# Fitting a nanobody to a helical patch on a DUF721 protein

A lone tyrosine stood among the aliphatic and polar side chains of a largely helical patch on the target, a DUF721 domain-containing protein from Schleiferiaceae. A nanobody facing this patch was altered by script, each trial starting from the running best. All structures and binding effects described here were computed, and none was measured.

Target sequence: MKRKNELSLGEVLQLLKKKYGWGDKMMEVAAKNAWYRILGPVAQNHTINISYERQTLTIHLNSSVLREELWMYKEKLIKAINEEIGQEEIVVKNIVLL

Starting nanobody: QVQLQESGGGLVQAGGSLRLSCAASGSGISKYNFGWYRQAPGKEREFVAGILPRGSTFYADSVKGRFTISRDNDTVYLQMNSLKPEDTAVYYCAADLDLLVLGRREAEYWGQGTQVTVSS

The two are predicted to dock like this:
Amino acid sequence: MKRKNELSLGEVLQLLKKKYGWGDKMMEVAAKNAWYRILGPVAQNHTINISYERQTLTIHLNSSVLREELWMYKEKLIKAINEEIGQEEIVVKNIVLL
Amino acid sequence: QVQLQESGGGLVQAGGSLRLSCAASGSGISKYNFGWYRQAPGKEREFVAGILPRGSTFYADSVKGRFTISRDNDTVYLQMNSLKPEDTAVYYCAADLDLLVLGRREAEYWGQGTQVTVSS
């Protein structure tokens, strides 16, 4: 089946924005949102800073006791985050708790 | 199996204080996560405060700074200060082994509830 040859300039620009800017931002937003949704008040009360880069979610916590508790849950936490995001491919491969 | 019994509810004037207690019984109580939830008439049950086995605490925004959760062996407490009429509800103690459930889902074990009424 032959393709139609034309997309408007606006359509091309929107696709490129999605792929290079909005796509990466959307993955970051999805990972951060999942952290807050699955941990709820625990995350809201104890998260100082959260960042996402190269499939790694880095969370700065205000409690060393909570950090130890969550570290023991690390694999379950990663699984729960990816399930919450709902994408077929893994969005978060690792969690760093500081 | 875990059983939970709340006490300490009652009638109090706005600005006053109450301390709720939750007596927990069963095997392995020290490993459980505990939470307080509340339900006002005609409203959905909402999370109030939680405490993890190693002492980490967390609170709903609406009570942060006014309420304090603590635990002592088999008893969980909720100290409620600066009470407002909006705090009027039945307060429930809840327990679960999985900390991810207290952040997202209803807990496995629940008490029968204790009424807190705050008058103006």

Residues are numbered sequentially along each chain, without an antibody numbering scheme. In the starting model, the binder's CDR2 loop lay along target Pro41, Val42, Asn45, His46, Leu66, Glu68 and Glu69. Its CDR3 loop met the tyrosine, Tyr73, along with target Ile38, Leu39, Leu70 and Lys76.

## CDR3 beside target Tyr73 and Lys76

Trial 1 combined p.Leu97Gly and p.Asp98Tyr in CDR3, and predicted affinity fell sharply. The backbone of binder Leu97 had hydrogen-bonded to target Tyr73, while Asp98 had formed a salt bridge with target Lys76. The variant had no reliable pose. Added flexibility, lost charge or both could have been responsible.

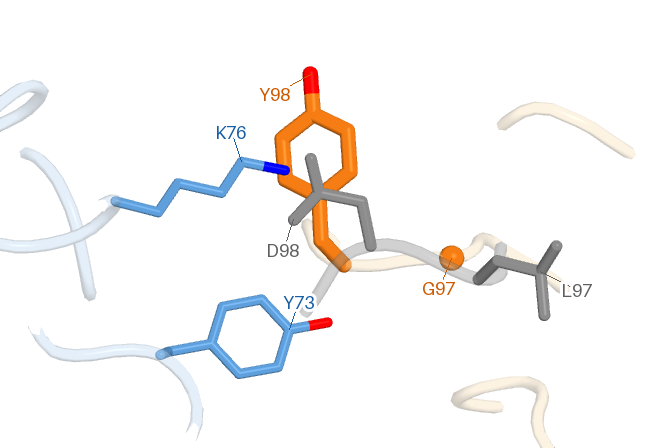
The p.Leu97Gly and p.Asp98Tyr variant is laid onto the earlier pose, with old side chains gray, new ones orange, and target Tyr73 and Lys76 blue. Here and below, any dashes link polar atoms that lie close in one sampled model; some don't hold up in repeat predictions, and the text doesn't count them.

Trial 2 made p.Asp98Val alone, which left the design far less likely to bind, by the model. Valine offered no charge to pair with target Lys76, and the binder could not be placed with confidence.

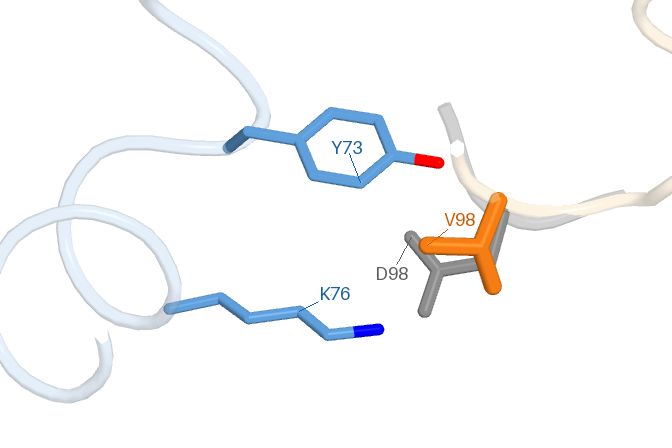
The p.Asp98Val variant is superimposed on the earlier pose near target Tyr73 and Lys76.

With p.Asp98Asn in trial 3, the modelled interaction got much weaker. Asparagine kept roughly the shape of aspartate and could still form hydrogen bonds, yet no dependable pose emerged. This suggested that the negative charge opposite target Lys76 was what mattered.

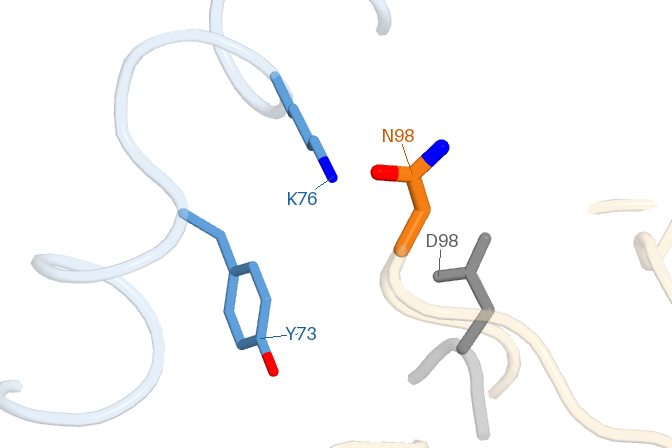
Replacement p.Asp98Asn appears beside target Tyr73 and Lys76.

## The margins of CDR1 and CDR3

Trial 4 paired p.Lys31Thr in CDR1 with p.Arg105Asn in CDR3. The variant outperformed the starting design in silico and became the running best. Neither position touched the target consistently, before or after, so contacts did not explain the gain. Both replacements removed a positive charge, but their effects were not separated.

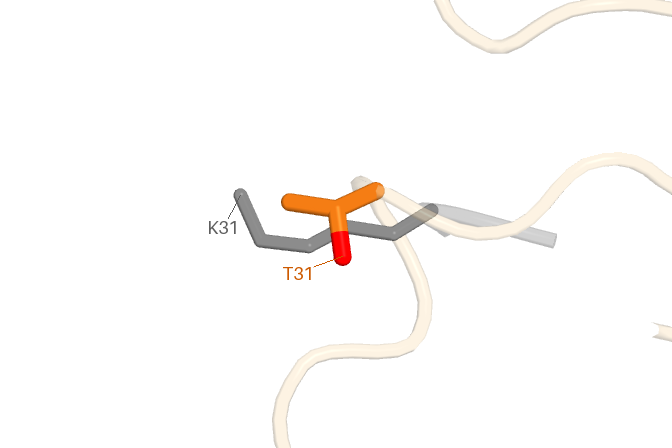
Replacement p.Lys31Thr is shown with no target residue near enough to draw.

Trial 5 introduced p.Val101Lys in CDR3; predicted affinity rose, and the lysine was carried forward. A hydrophobic side chain had become a charged one, but neither held a lasting contact with the target, leaving the cause unclear.

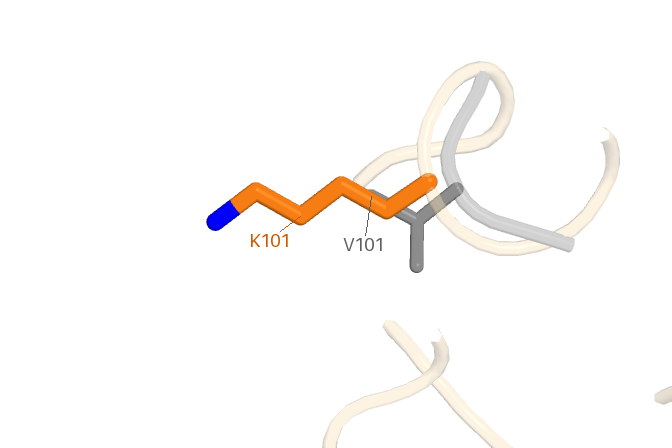
Replacement p.Val101Lys appears without any target residue in drawing range.

## CDR2 and its surroundings

In trial 6, p.Leu52Arg and p.Phe58Ile together made binding far less likely, by the model. Within CDR2, Leu52 had rested against target Glu69, and Phe58 had covered target Pro41, Val42 and Asn45. Although arginine might seem a natural partner for glutamate, the variant had no convincing pose. Either replacement could have disturbed the packing.

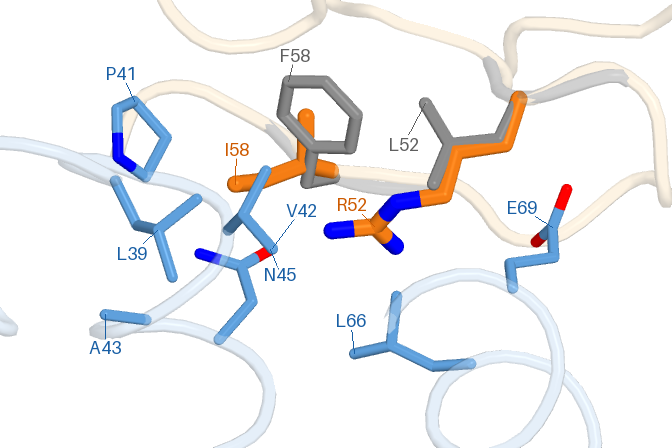
The p.Leu52Arg and p.Phe58Ile variant is overlaid on the earlier pose, near target Pro41, Val42, Asn45, Leu66 and Glu69.

Trial 7, p.Arg54Tyr in CDR2, left predicted affinity about level and was not retained. The arginine's salt bridge to target Glu68 disappeared. Tyrosine preserved the packing against target Glu68 and Glu69 and the backbone hydrogen bond to Glu69, and also reached target Met72. Binder Ser56 gained a backbone hydrogen bond to target Glu69. These additions plausibly offset the lost charge pair.

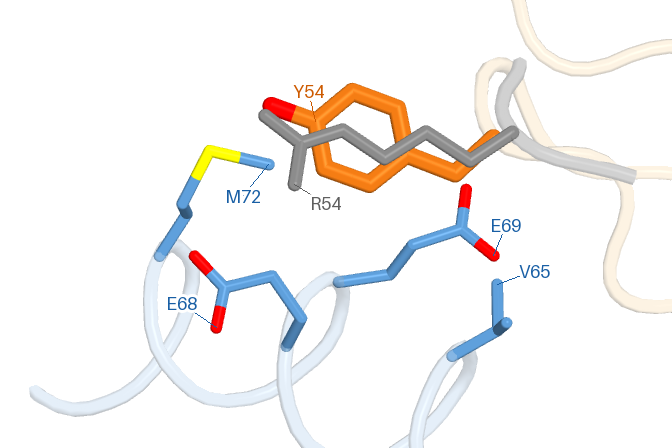
Replacement p.Arg54Tyr is drawn with target Val65, Glu68, Glu69 and Met72.

Trial 8 joined p.Asn33Thr in CDR1 to p.Phe58Tyr in CDR2, and the variant underperformed in silico. Threonine lost the hydrogen bond that Asn33 had made to target Tyr73, and the backbone bond from binder Leu99 to that tyrosine also went. Tyr58 still covered target Pro41 and Val42 but missed Asn45. This trial could not apportion the loss.

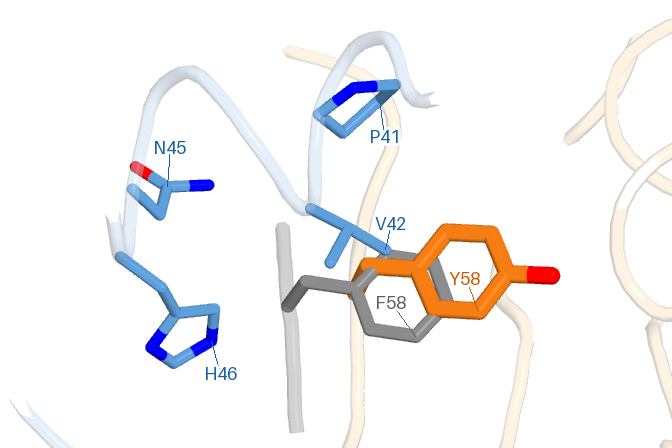
Replacement p.Phe58Tyr faces target Pro41, Val42, Asn45 and His46.

## CDR3 between the target helices

Trial 9 placed p.Gly103Leu in CDR3, and the modelled interaction got much stronger. Glycine, lacking a side chain, had made no persistent contact, whereas leucine nestled against target Leu39, Pro41 and Val42. Covering this nonpolar surface probably accounted for the gain. The variant became the running best.

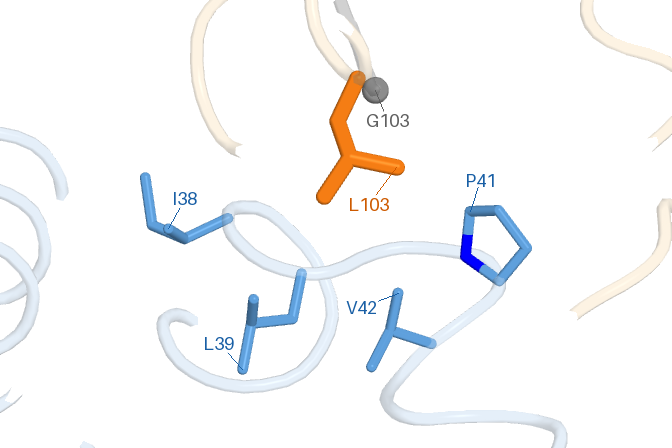
Replacement p.Gly103Leu is shown with target Ile38, Leu39, Pro41 and Val42.

After p.Leu97Trp and p.Leu100Ile in trial 10, predicted affinity fell. Binder Trp97 kept the backbone bond to target Tyr73 and added packing against target Lys76. Binder Leu100 had lain against target Ile38 and Lys76, but isoleucine reached only Ile38, and binder Leu99 lost its backbone bond to target Tyr73. Either the bulky ring or the altered branching may have shifted CDR3.

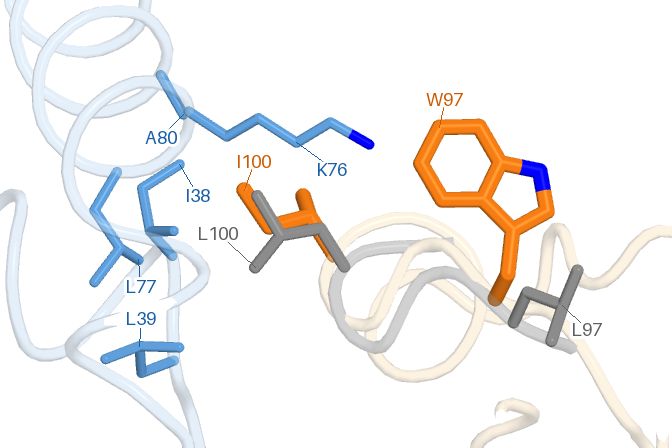
Replacements p.Leu97Trp and p.Leu100Ile appear among target Ile38, Leu39, Lys76, Leu77 and Ala80.

The variant of trial 11, p.Asp98Trp, underperformed by a wide margin in silico. The salt bridge to target Lys76 vanished, and the binder adopted a different pose, with tryptophan against target Gly40 and Pro41. As with valine and asparagine, loss of the acidic group was the likely cause.

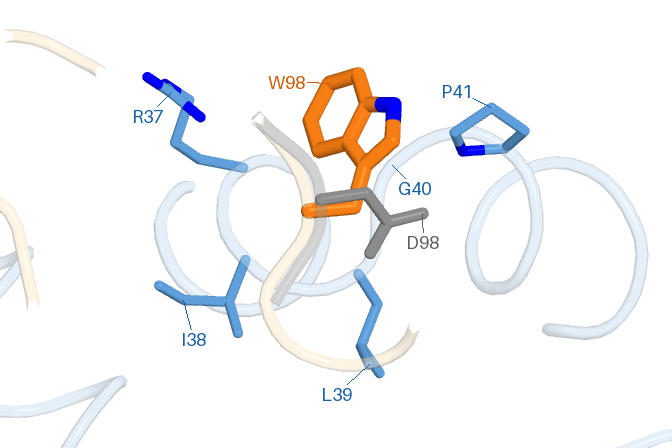
The earlier binder is laid onto the new pose of p.Asp98Trp, near target Arg37, Ile38, Leu39, Gly40 and Pro41.

## Side chains around target Val42

Trial 12 made p.Phe58Tyr on its own, and the modelled interaction was essentially unchanged. Both rings covered target Pro41, Val42 and Asn45, so the hydroxyl seemed tolerated; the running best kept phenylalanine. The result cast suspicion on p.Asn33Thr in trial 8, although the binder had since acquired Leu103.

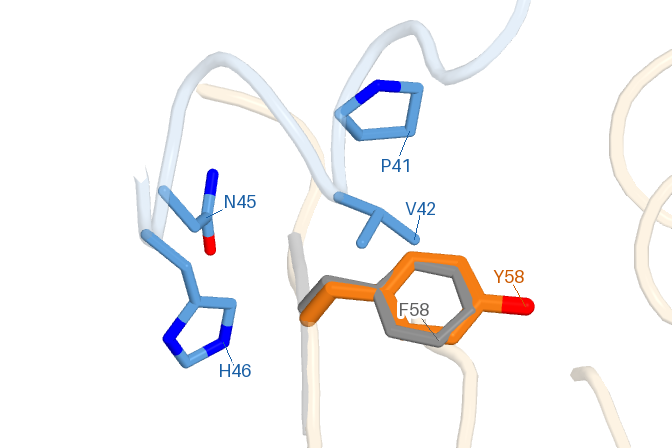
The single replacement p.Phe58Tyr is drawn beside target Pro41, Val42, Asn45 and His46.

With p.Leu99Ile in CDR3, trial 13 gave a design about as likely to bind, by the model, and it was not adopted. Isoleucine preserved both the packing and the backbone bond at target Tyr73, although binder Leu103 lost touch with target Pro41. Either branching pattern apparently suited this position.

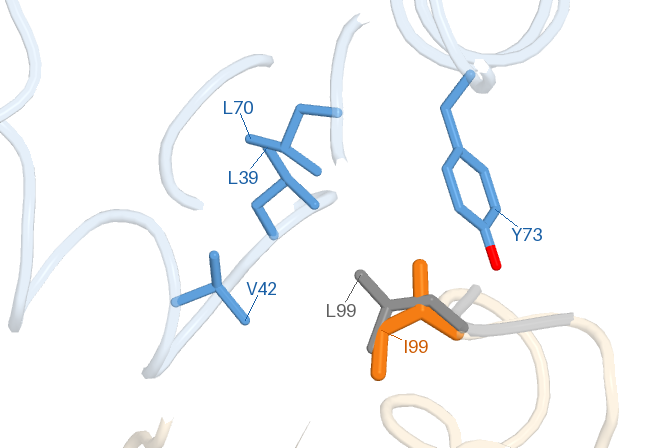
Replacement p.Leu99Ile sits among target Leu39, Val42, Leu70 and Tyr73.

Trial 14 enlarged the CDR2 ring through p.Phe58Trp, and the modelled interaction got weaker. Tryptophan met the same target residues as phenylalanine, while binder Leu103 parted from target Pro41. That contact had also gone in trial 13 without evident cost, so the contacts alone did not explain the decline. The larger ring may simply have fitted less well.

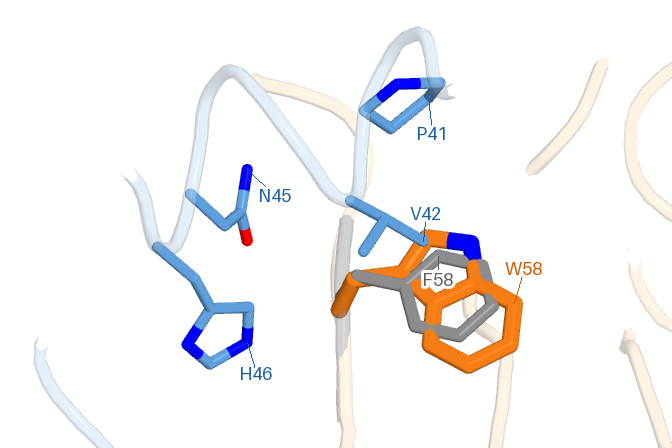
Replacement p.Phe58Trp is seen with target Pro41, Val42, Asn45 and His46.

## The leucines of CDR2 and CDR3

Trial 15 made p.Leu100Val in CDR3, and predicted affinity fell. The shorter side chain left target Ile38 and Lys76 for Tyr73, where it packed and its backbone formed a hydrogen bond. Binder Asp98 exchanged its salt bridge to target Lys76 for a hydrogen bond to Tyr73, and binder Leu97 lost its backbone bond to that tyrosine. A new salt bridge from binder Arg104 to target Glu84 apparently did not repay these losses.

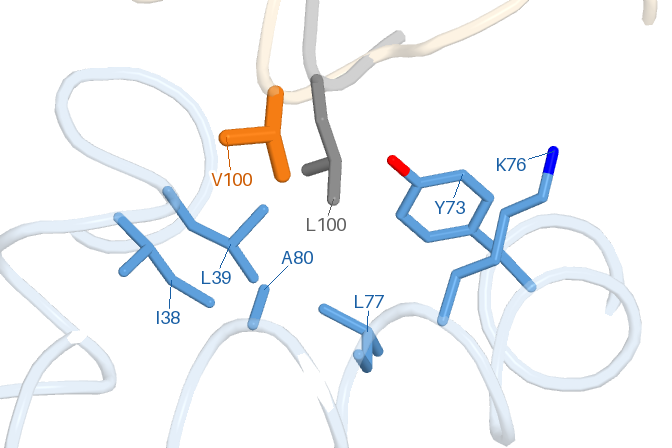
Replacement p.Leu100Val is shown near target Ile38, Leu39, Tyr73 and Lys76.

Trial 16 combined p.Leu52Thr in CDR2 with p.Leu97Ile in CDR3, and the design became much less likely to bind, by the model. The leucines had supplied packing against target Glu69 and a backbone bond to target Tyr73, respectively; the variant had no trustworthy pose. Both new side chains branch close to the backbone, and either could have distorted its loop.

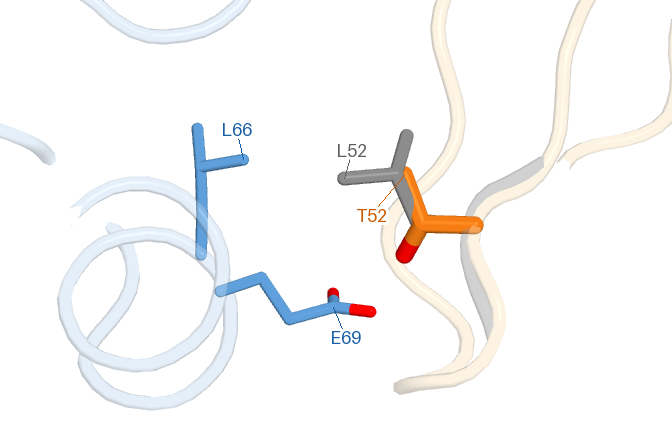
The variant carrying p.Leu52Thr is placed on the earlier pose beside target Leu66 and Glu69.

With p.Leu100Tyr in trial 17, predicted affinity dropped steeply. The ring lay against target Leu39, Leu77 and Ala80 instead of Ile38 and Lys76. Binder Leu97 and Leu99 lost their backbone bonds to target Tyr73, and Leu99 lost its packing there too. Accommodating the ring seemed to pull CDR3 off the target tyrosine.

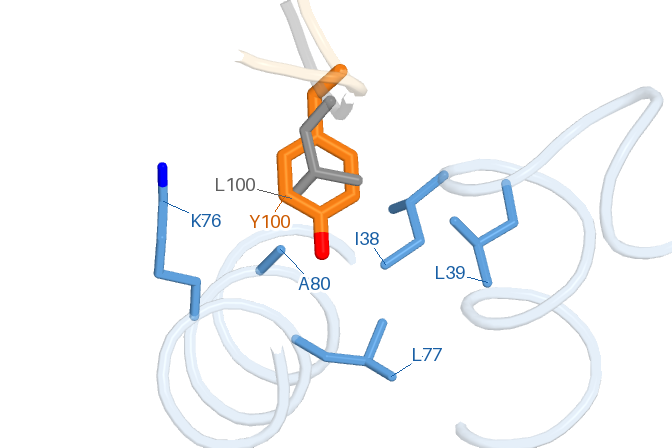
Replacement p.Leu100Tyr appears with target Ile38, Leu39, Lys76, Leu77 and Ala80.

Trial 18 tested p.Leu100Arg, which greatly underperformed the running best in silico. Arginine traded the leucine's contacts for target Ala80 alone. The backbone bonds from binder Leu97 and Leu99 to target Tyr73 were lost, as was the salt bridge from binder Asp98. A long cation was probably ill suited to a mostly nonpolar site beside target Lys76.

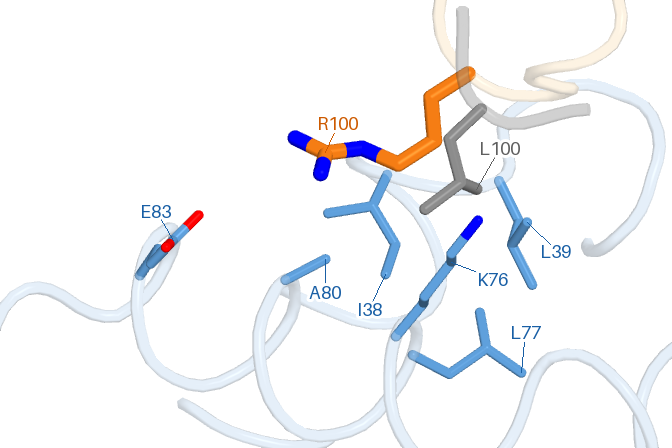
Replacement p.Leu100Arg is drawn near target Ile38, Lys76, Ala80 and Glu83.

In trial 19, p.Leu52Ile made the modelled interaction much weaker. Isoleucine still touched target Glu69 and additionally reached Leu66, but neighboring CDR2 residues lost hydrogen bonds: from the backbone of Arg54 to target Glu69, and from Ser56 to target Glu69 and the backbone of Leu66. Moving a methyl branch appeared sufficient to unsettle this polar network.

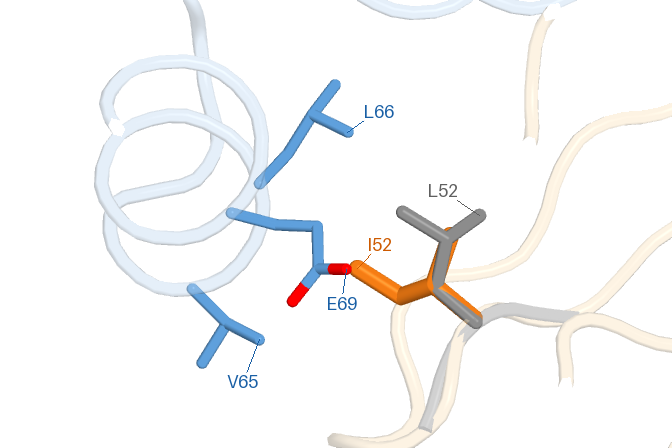
Replacement p.Leu52Ile faces target Val65, Leu66 and Glu69.

## The whole interface

The overall best design came from trial 9 and carried p.Lys31Thr, p.Val101Lys, p.Gly103Leu and p.Arg105Asn. It far outperformed the starting nanobody in silico, and its interface was predicted with confidence.

Final nanobody: QVQLQESGGGLVQAGGSLRLSCAASGSGISTYNFGWYRQAPGKEREFVAGILPRGSTFYADSVKGRFTISRDNDTVYLQMNSLKPEDTAVYYCAADLDLLKLLRNEAEYWGQGTQVTVSS

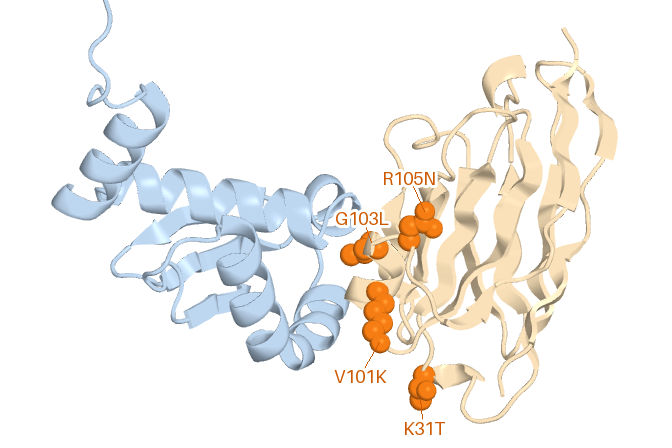
The final complex shows the target in pale blue, the binder in pale orange, and side chains that differ from the start as orange spheres.

In CDR3, the predictions favored aspartate at position 98 opposite target Lys76, and leucine at 103 over target Leu39, Pro41 and Val42. They also favored leucine at 100, which seemed to keep the backbone of binder residues 97 and 99 bonded to target Tyr73. Position 99 accepted leucine or isoleucine. Away from the contacts, binder Lys101 and the pairing of Thr31 with Asn105 helped for reasons that remained unclear.

In CDR2, the predictions favored leucine at 52 beside the hydrogen bonds to target Leu66 and Glu69, and phenylalanine or tyrosine at 58 over target Pro41, Val42 and Asn45. Position 54 accepted arginine or tyrosine. The binder changes to avoid, by the model, were loss of the charge at 98, isoleucine at 52, tryptophan at 58, and a shorter, aromatic or positively charged side chain at 100.